# Mutating a nanobody against a MIP18 family-like protein

The target is a MIP18 family-like domain-containing protein from Spirochaetia.

Target sequence: MSSLENSIDAKLRTILDPEVGLNIVDLGLVNRVSVKEGDIYIEMTLTSPGCPVGPLILEEVESTLKAEWPEYEVILSLVFDPPWSPERISQEGRKALQL

Starting nanobody, numbered sequentially along the chain: QVQLVETGGGLVQPGGSLKLSCAASGSISDFEWIGWYRQAPGKQRELVATMFSDGSTYSEDSVKGRFTISRDNAKNTVYLQMNSLKPEDTAVYYCNAADNEETIRMYWGQGTQVTVSS

Folding the sequences together gives this model.
């Protein structure tokens, strides 16, 4: 990852899933972060396709990244193949959730 | 580019009803979700109710049983029927929608004021 991509990852770690209480990176919702020619690309998933807080999470990702990097366009992709599973929770996330 | 226009806000007494409309400039059947947020002065914007592309709905606990989201695809309009209104429902209500054509694109309306007061 580039230095900018590392900074984006750190910023994404400030965004929580409000139903779980864990940041979206440690929860395994972020598949890919990339930067190309003034665009920030985030490929994401949710714990399920019918996640009721999904709209809130996606809005917060877009607004947070636009506030920090206003010169970049934020491009979000939402994918569910493969589906999310608890194995995607990071070791840090499991510790925070006491699993 | 999709435009969303909210109407139907106003001043109402506690226990009263209002019906908000969100008219879209494009087809609402193409949205991944469409729904309503609200923001009271000095507070963060909060989700009120959402309708997903499969027709399923979500409503925040504080409004369940009182607010109903519905749509009319022929008119490209989503409605929020608000019954048994309380002073704590006072806020600007925003229509929000997203499509997912390889990427997520989000749209917001300008907001309509709802004030519940004696």
């Amino acid at each position: 990852m580039s230095s900018l991509e590392n900074s984006i990852d750190a910023k994404l770690r400030t965004i929580l899933d409000p139903e779980v209480g864990l940041n979206i990176v440690d929860l395994g919702l972020v598949n890919r972060v990339s930067v190309k020619e003034g665009d920030i690309y985030i490929e994401m998933t949710l714990t399920s396709p019918g996640c009721p807080v999904g709209p809130l999470i996606l809005e917060e990702v877009e607004s947070t990244l636009k506030a920090e990097w206003p010169e970049y366009e934020v491009i979000l992709s939402l994918v569910f193949d493969p589906p999310w599973s608890p194995e995607r929770i990071s070791q840090e996330g499991r510790k925070a959730l006491q699993l | 580019q999709v435009q969303l226009v909210e109407t139907g806000g106003g001043l109402v007494q506690p226990g009263g009803s209002l019906k908000l409309s969100c008219a879209a400039s494009g087809s609402i059947s193409d949205f991944e979700w469409i729904g309503w947020y609200r923001q009271a002065p000095g507070k963060q914007r909060e989700l009120v109710a959402t309708m997903f592309s499969d027709g399923s709905t979500y409503s925040e606990d504080s409004v369940k049983g009182r607010f109903t989201i519905s749509r009319d695809n022929a008119k490209n309009t989503v409605y929020l029927q608000m019954n048994s209104l309380k002073p704590e429902d006072t806020a600007v209500y925003y229509c929000n929608a997203a499509d997912n054509e390889e990427t997520i694109r989000m749209y917001w309306g300008q907001g309509t004021q709802v004030t519940v007061s004696s």

The structures and binding effects here are model predictions, and experiments might show something different.

Mutant 1. Changing Glu102 to Asn in CDR3 is predicted to leave binding about the same. Both side chains only graze target Ser77, so the negative charge seems to matter little here. The starting design stays.

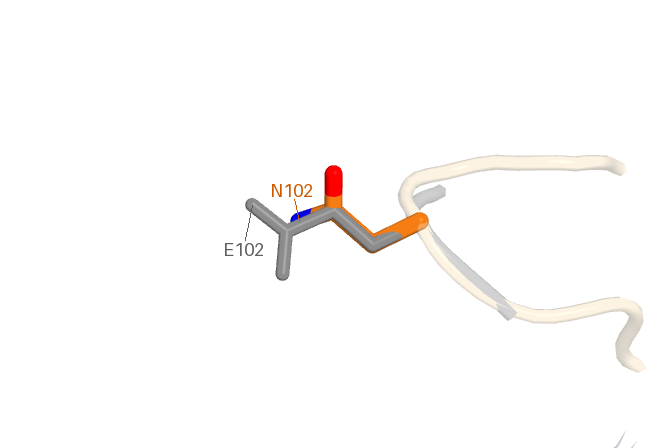
Glu102 to Asn, with the old side chain gray and the new one orange; target residues are blue in close-ups, but none is near enough to appear here. Each close-up shows one of several predicted models, with close polar atoms joined by dashes; the text counts only contacts that most of the models share.

Mutant 2. Trp33 to Leu in CDR1, together with Thr103 to Asn in CDR3, ranks far worse. Trp33 lay against target Pro55 and Leu58, and Thr103 against target Ile75, but the mutant cannot be placed reliably. A smaller side chain at 33 or a more polar one at 103 could weaken these nonpolar contacts. Neither is kept.

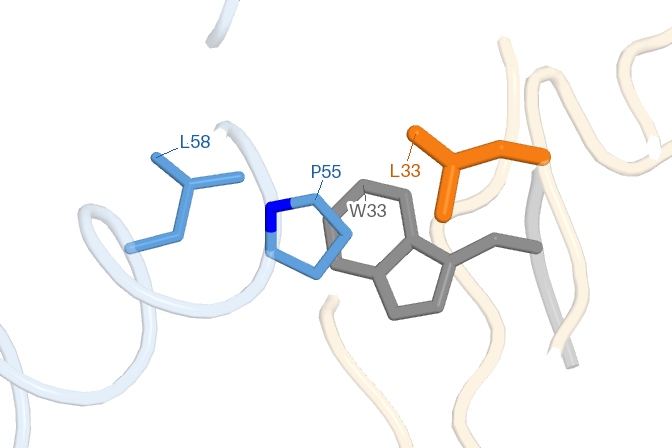
Trp33 to Leu, with target Pro55 and Leu58.

Mutant 3. Ser56 to Thr in CDR2 and Ile104 to Leu in CDR3 are together predicted to improve binding. Binder residue 56 has no consistent contact either way. Leu104 retains the backbone hydrogen bond to target Leu76 and the packing on target Leu76 and Leu78, and also reaches target Leu58. Binder Asn100 gains a hydrogen bond to the target's Leu78 backbone. Leucine branches farther from the backbone and may fit this patch better, though its effect is not isolated. Both mutations carry forward.

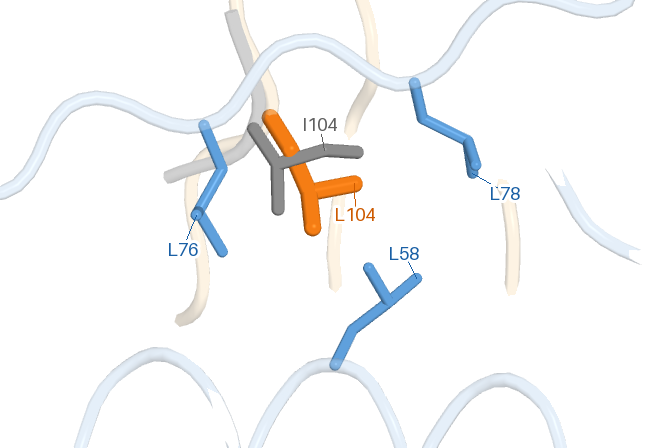
Ile104 to Leu, with target Leu58, Leu76 and Leu78.

Mutant 4. The CDR3 pair Asn100 to Trp and Met106 to Gly is predicted to be very harmful. No dependable binding pose emerges. Tryptophan is much bulkier than the asparagine that bonded to target Leu78, and glycine removes the side chain that rested on target Leu58, Glu59 and Glu62. Either could be responsible, and both are dropped.

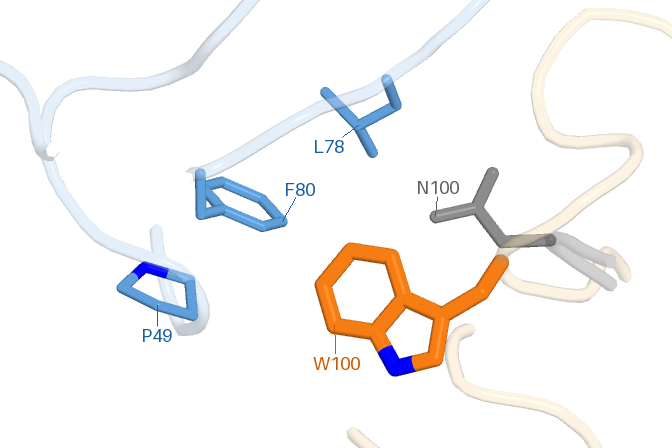
Asn100 to Trp, laid onto the earlier pose, with target Pro49, Leu78 and Phe80.

Mutant 5. With Leu104 to Phe, the nanobody is predicted to bind worse than the best design so far. The ring touches the same target leucines, 58, 76 and 78, and the backbone bond persists. Nearby, binder Met106 loses target Leu58 while binder Trp33 gains target Gly54, suggesting that the larger ring crowds its neighbors. Leu104 stays.

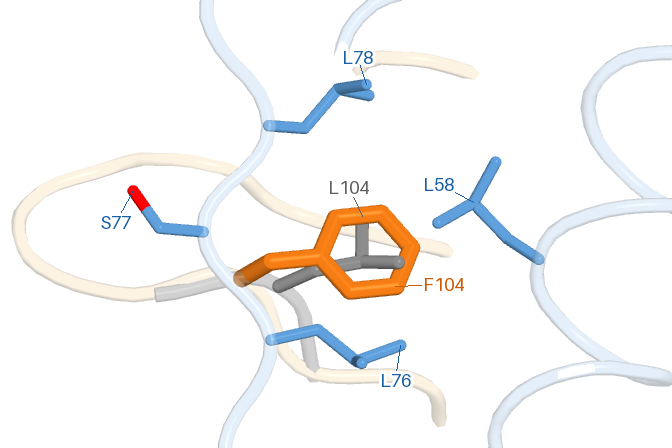
Leu104 to Phe, with target Leu58, Leu76, Ser77 and Leu78.

Mutant 6. Leu104 to Val also ranks worse. Valine keeps the backbone bond and the packing on target Leu58 and Leu76, but no longer reaches target Leu78. It probably underfills the site, so hydrophobicity alone seems insufficient. Leucine is retained.

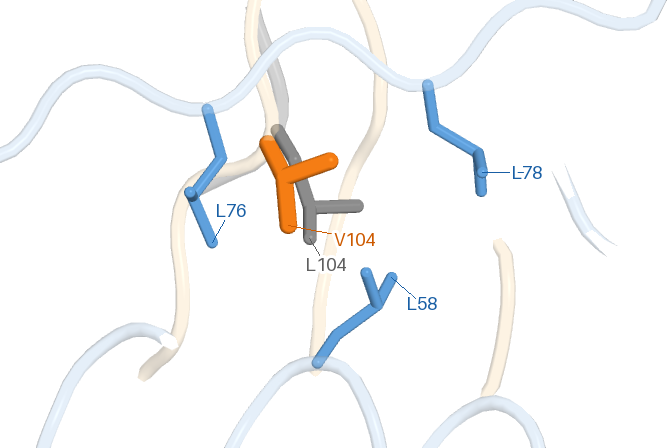
Leu104 to Val, with target Leu58, Leu76 and Leu78.

Mutant 7. Combining Trp33 to Arg with Phe52 to Tyr in CDR2 is predicted to impair binding severely. Arg33 lies on target Pro52 and Pro55, leaving target Leu58. Where Phe52 packed on both prolines, Tyr52 only brushes target Gly50 and Pro52. The nanobody shifts: its framework residues Tyr37 and Arg45 gain contacts, while its Tyr58, Asn100 and Thr103 lose theirs. Added charge or polarity may suit this nonpolar surface poorly. The pair is discarded.

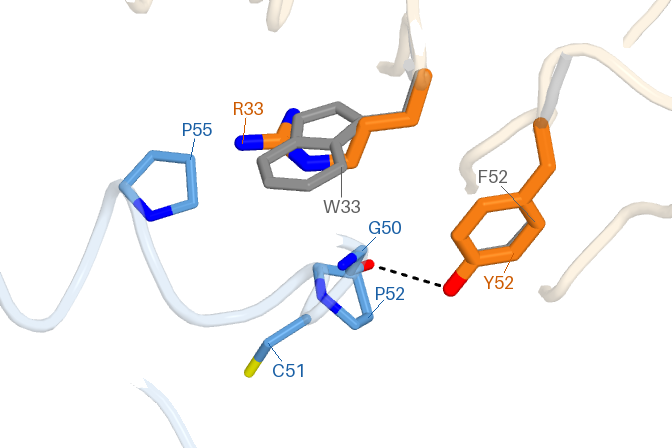
Trp33 to Arg and Phe52 to Tyr, with the old binder laid onto the new pose beside target Gly50, Cys51, Pro52 and Pro55.

Mutant 8. Leu104 to Pro ranks far worse. The position of the nanobody on the target becomes uncertain. Every other residue tried at 104 forms a backbone hydrogen bond with target Leu76, on a strand. Proline lacks an amide hydrogen and restricts the backbone, so it likely disrupts this pairing. It is not kept.

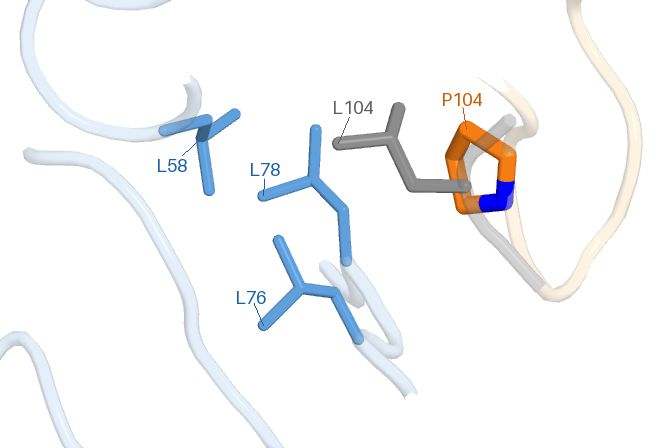
Leu104 to Pro, laid onto the earlier pose, with target Leu58, Leu76 and Leu78.

Mutant 9. Glu32 to Tyr in CDR1, made alongside Thr103 to Val, is predicted to be helpful. Glu32 had no lasting contact, whereas Tyr32 hydrogen-bonds to the backbone of target Pro49 and packs on target Leu78. Val103 sits on target Ile75 as threonine did, with a methyl replacing the hydroxyl. Both changes plausibly suit their hydrophobic neighbors, and the credit cannot be divided. This becomes the best design so far.

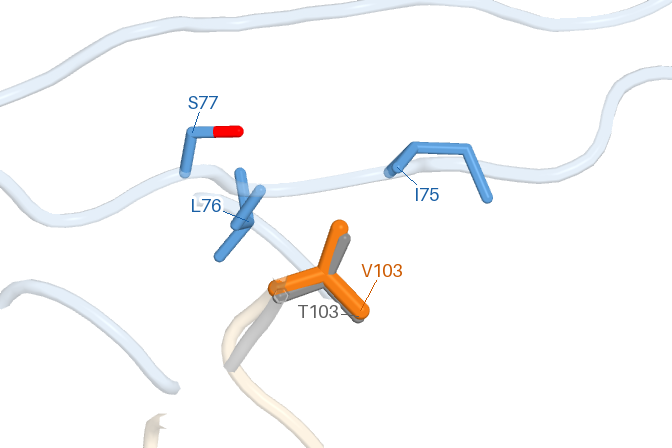
Thr103 to Val, with target Ile75, Leu76 and Ser77.

Mutant 10. The nanobody is predicted to bind much worse with Tyr32 to Pro and, in CDR2, Tyr58 to Asn. Pro32 gives up the contacts with target Pro49 and Leu78, and Asn58 hardly meets target Pro52, which the tyrosine covered. The pose moves and some new packing appears, but binder Tyr37 loses a hydrogen bond to the target's Pro55 backbone, and binder Arg45 loses a salt bridge to target Glu59. One or both tyrosines may help hold the orientation, and both stay.

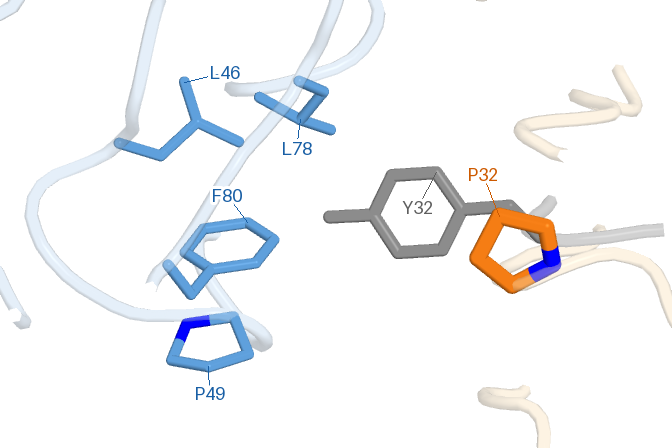
Tyr32 to Pro, with target Leu46, Pro49, Leu78 and Phe80.

Mutant 11. Tyr58 to Phe plus Leu104 to Ile ranks far below the best design so far. Binder Phe58 still packs on target Pro52. Ile104 keeps the backbone bond and packing with target Leu76, but touches target Leu78 in place of Leu58. The direction agrees with mutant 3, although these modest contact changes do not explain so large a drop, and the lost tyrosine hydroxyl may contribute. Neither mutation is adopted.

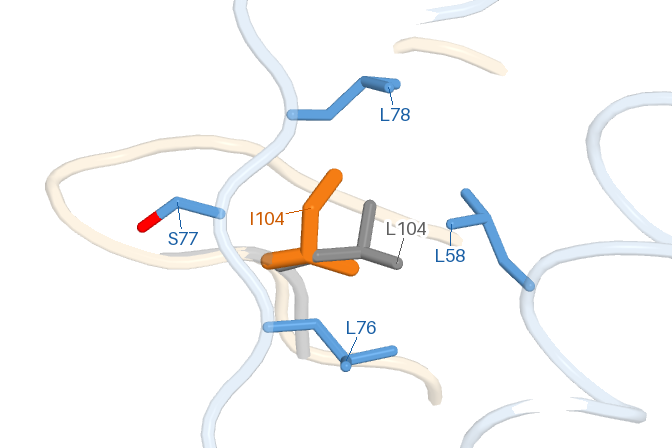
Leu104 to Ile, with target Leu58, Leu76, Ser77 and Leu78.

Mutant 12. Phe52 to Asn is predicted to be harmless, with no clear gain. Packing on target Pro52 and Pro55 gives way to a hydrogen bond with the backbone of target Cys51. Binder Tyr37, Thr50 and Tyr58 pick up target Glu59, Pro55 and Val53, respectively, which may offset the missing ring. Phe52 remains for the next mutant.

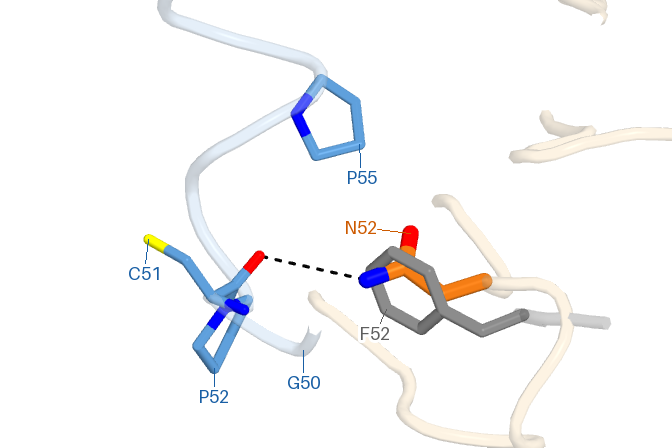
Phe52 to Asn, with target Gly50, Cys51, Pro52 and Pro55.

Mutant 13. Phe52 to Gly with Val103 to Pro is predicted to impair binding greatly. The complex has no well-defined arrangement. Glycine offers no side chain to target Pro52 and Pro55, while proline, replacing the valine on target Ile75, may distort the backbone beside binder Leu104. The two effects cannot be separated, and both mutations are dropped.

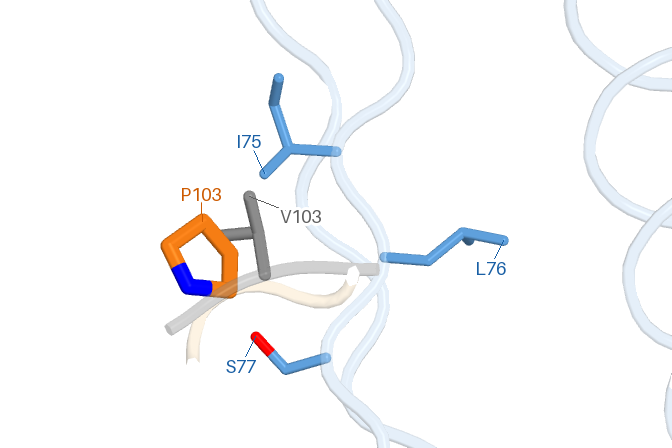
Val103 to Pro, with target Ile75, Leu76 and Ser77.

Mutant 14. On its own, Asn100 to Arg ranks far worse. Asparagine both packs on target Leu78 and hydrogen-bonds to its backbone, while arginine makes no stable contact. A long, charged side chain seems unable to take the place of the short amide. Asn100 stays.

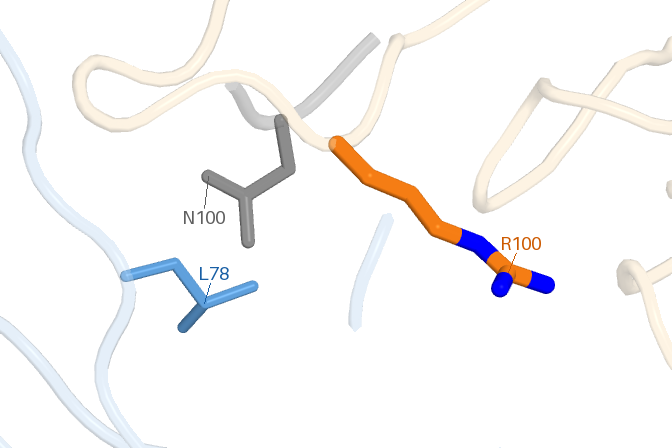
Asn100 to Arg, with target Leu78.

Mutant 15. Asn100 to Asp is likewise predicted to be very harmful. Aspartate is nearly the same size, yet it loses the hydrogen bond and only skims target Leu78. It cannot donate a hydrogen bond as asparagine does, and its charge may be costly beside a leucine. The neutral amide appears to matter, and is kept.

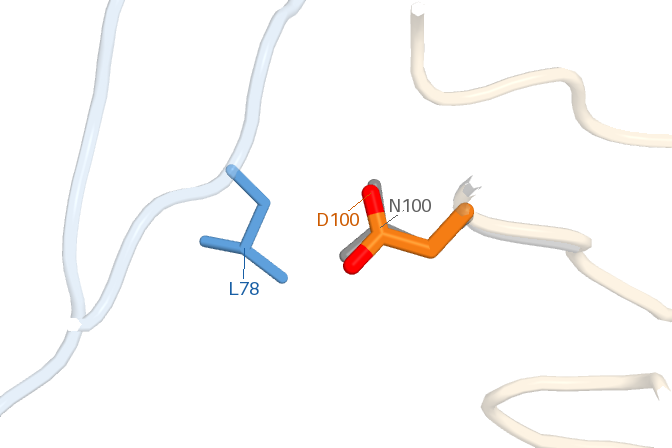
Asn100 to Asp, with target Leu78.

Mutant 16. A large loss of binding is predicted for Asn100 to Gly with Met106 to Tyr. The nanobody finds no convincing placement. Glycine removes the amide that engages target Leu78, which may be enough given mutants 14 and 15. A rigid tyrosine might also fit target Leu58, Glu59 and Glu62 less well than flexible methionine. Neither carries forward.

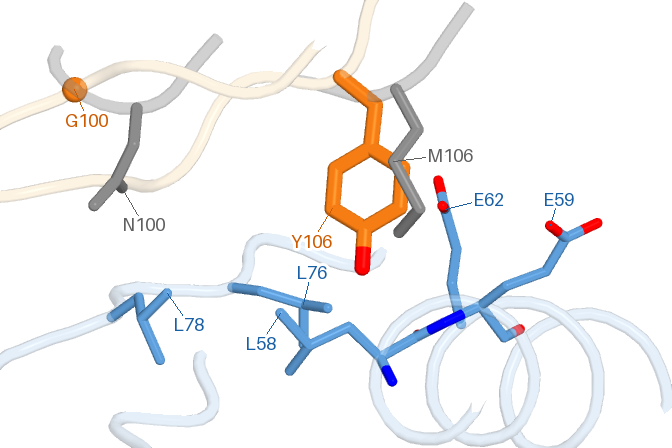
Met106 to Tyr and Asn100 to Gly, with target Leu58, Glu59, Glu62, Leu76 and Leu78.

Mutant 17. Phe52 to Leu is predicted to improve binding. Leucine keeps target Pro55 and trades target Pro52 for Gly50. Binder Thr56 now packs on target Pro52, binder Thr50 on target Pro55, and binder Tyr37 on target Glu59, although Tyr37 loses its hydrogen bond to target Pro55. As with Asn52, a smaller residue may let its neighbors settle closer, and leucine also preserves nonpolar packing. The mutation is kept.

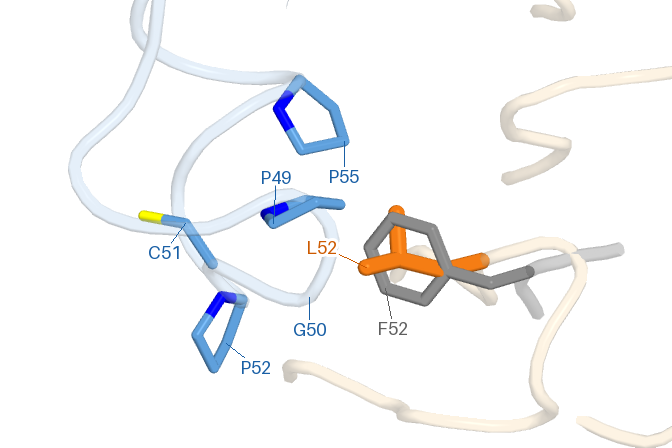
Phe52 to Leu, with target Pro49, Gly50, Cys51, Pro52 and Pro55.

Mutant 17 is the best design overall. It carries Glu32 to Tyr, Phe52 to Leu, Ser56 to Thr, Thr103 to Val and Ile104 to Leu. It ranks far better than the start, and its interface is predicted with confidence.

Final sequence: QVQLVETGGGLVQPGGSLKLSCAASGSISDFYWIGWYRQAPGKQRELVATMLSDGTTYSEDSVKGRFTISRDNAKNTVYLQMNSLKPEDTAVYYCNAADNEEVLRMYWGQGTQVTVSS

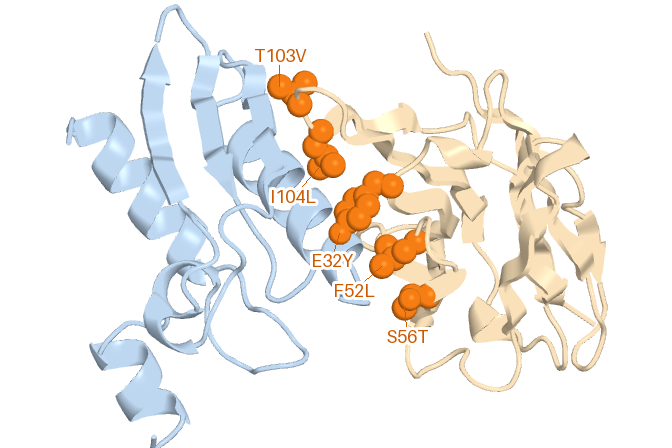
The final complex, with the target pale blue, the binder pale orange and the side chains that differ from the start as orange spheres.

Along the target's strand, the predictions favor a CDR3 that hydrogen-bonds to exposed backbone and covers the nearby hydrophobic side chains. The clearest preferences are binder Asn100, a short neutral amide for target Leu78, and binder Leu104, which pairs with target Leu76 and packs on target Leu58. Binder Val103 on target Ile75 and binder Tyr32 between target Pro49 and Leu78 are favored as a pair.

Over the target's loop and helix, from Gly50 to Glu62, the predictions favor mostly nonpolar cover. Leucine does best among the residues tried at binder position 52. Binder Trp33, Tyr58 and Met106 appear worth keeping, though each was changed only alongside another mutation. In the framework, binder Leu47 covers target Leu56, Tyr37 and Trp108 pack on target Glu59, and Arg45 pairs with that glutamate's charge.

The predictions argue against either charge at binder position 100, and against a ring, a shorter side chain or proline at 104. Every mutant that introduces glycine or proline at the interface ranks far worse, though most also carry a second mutation.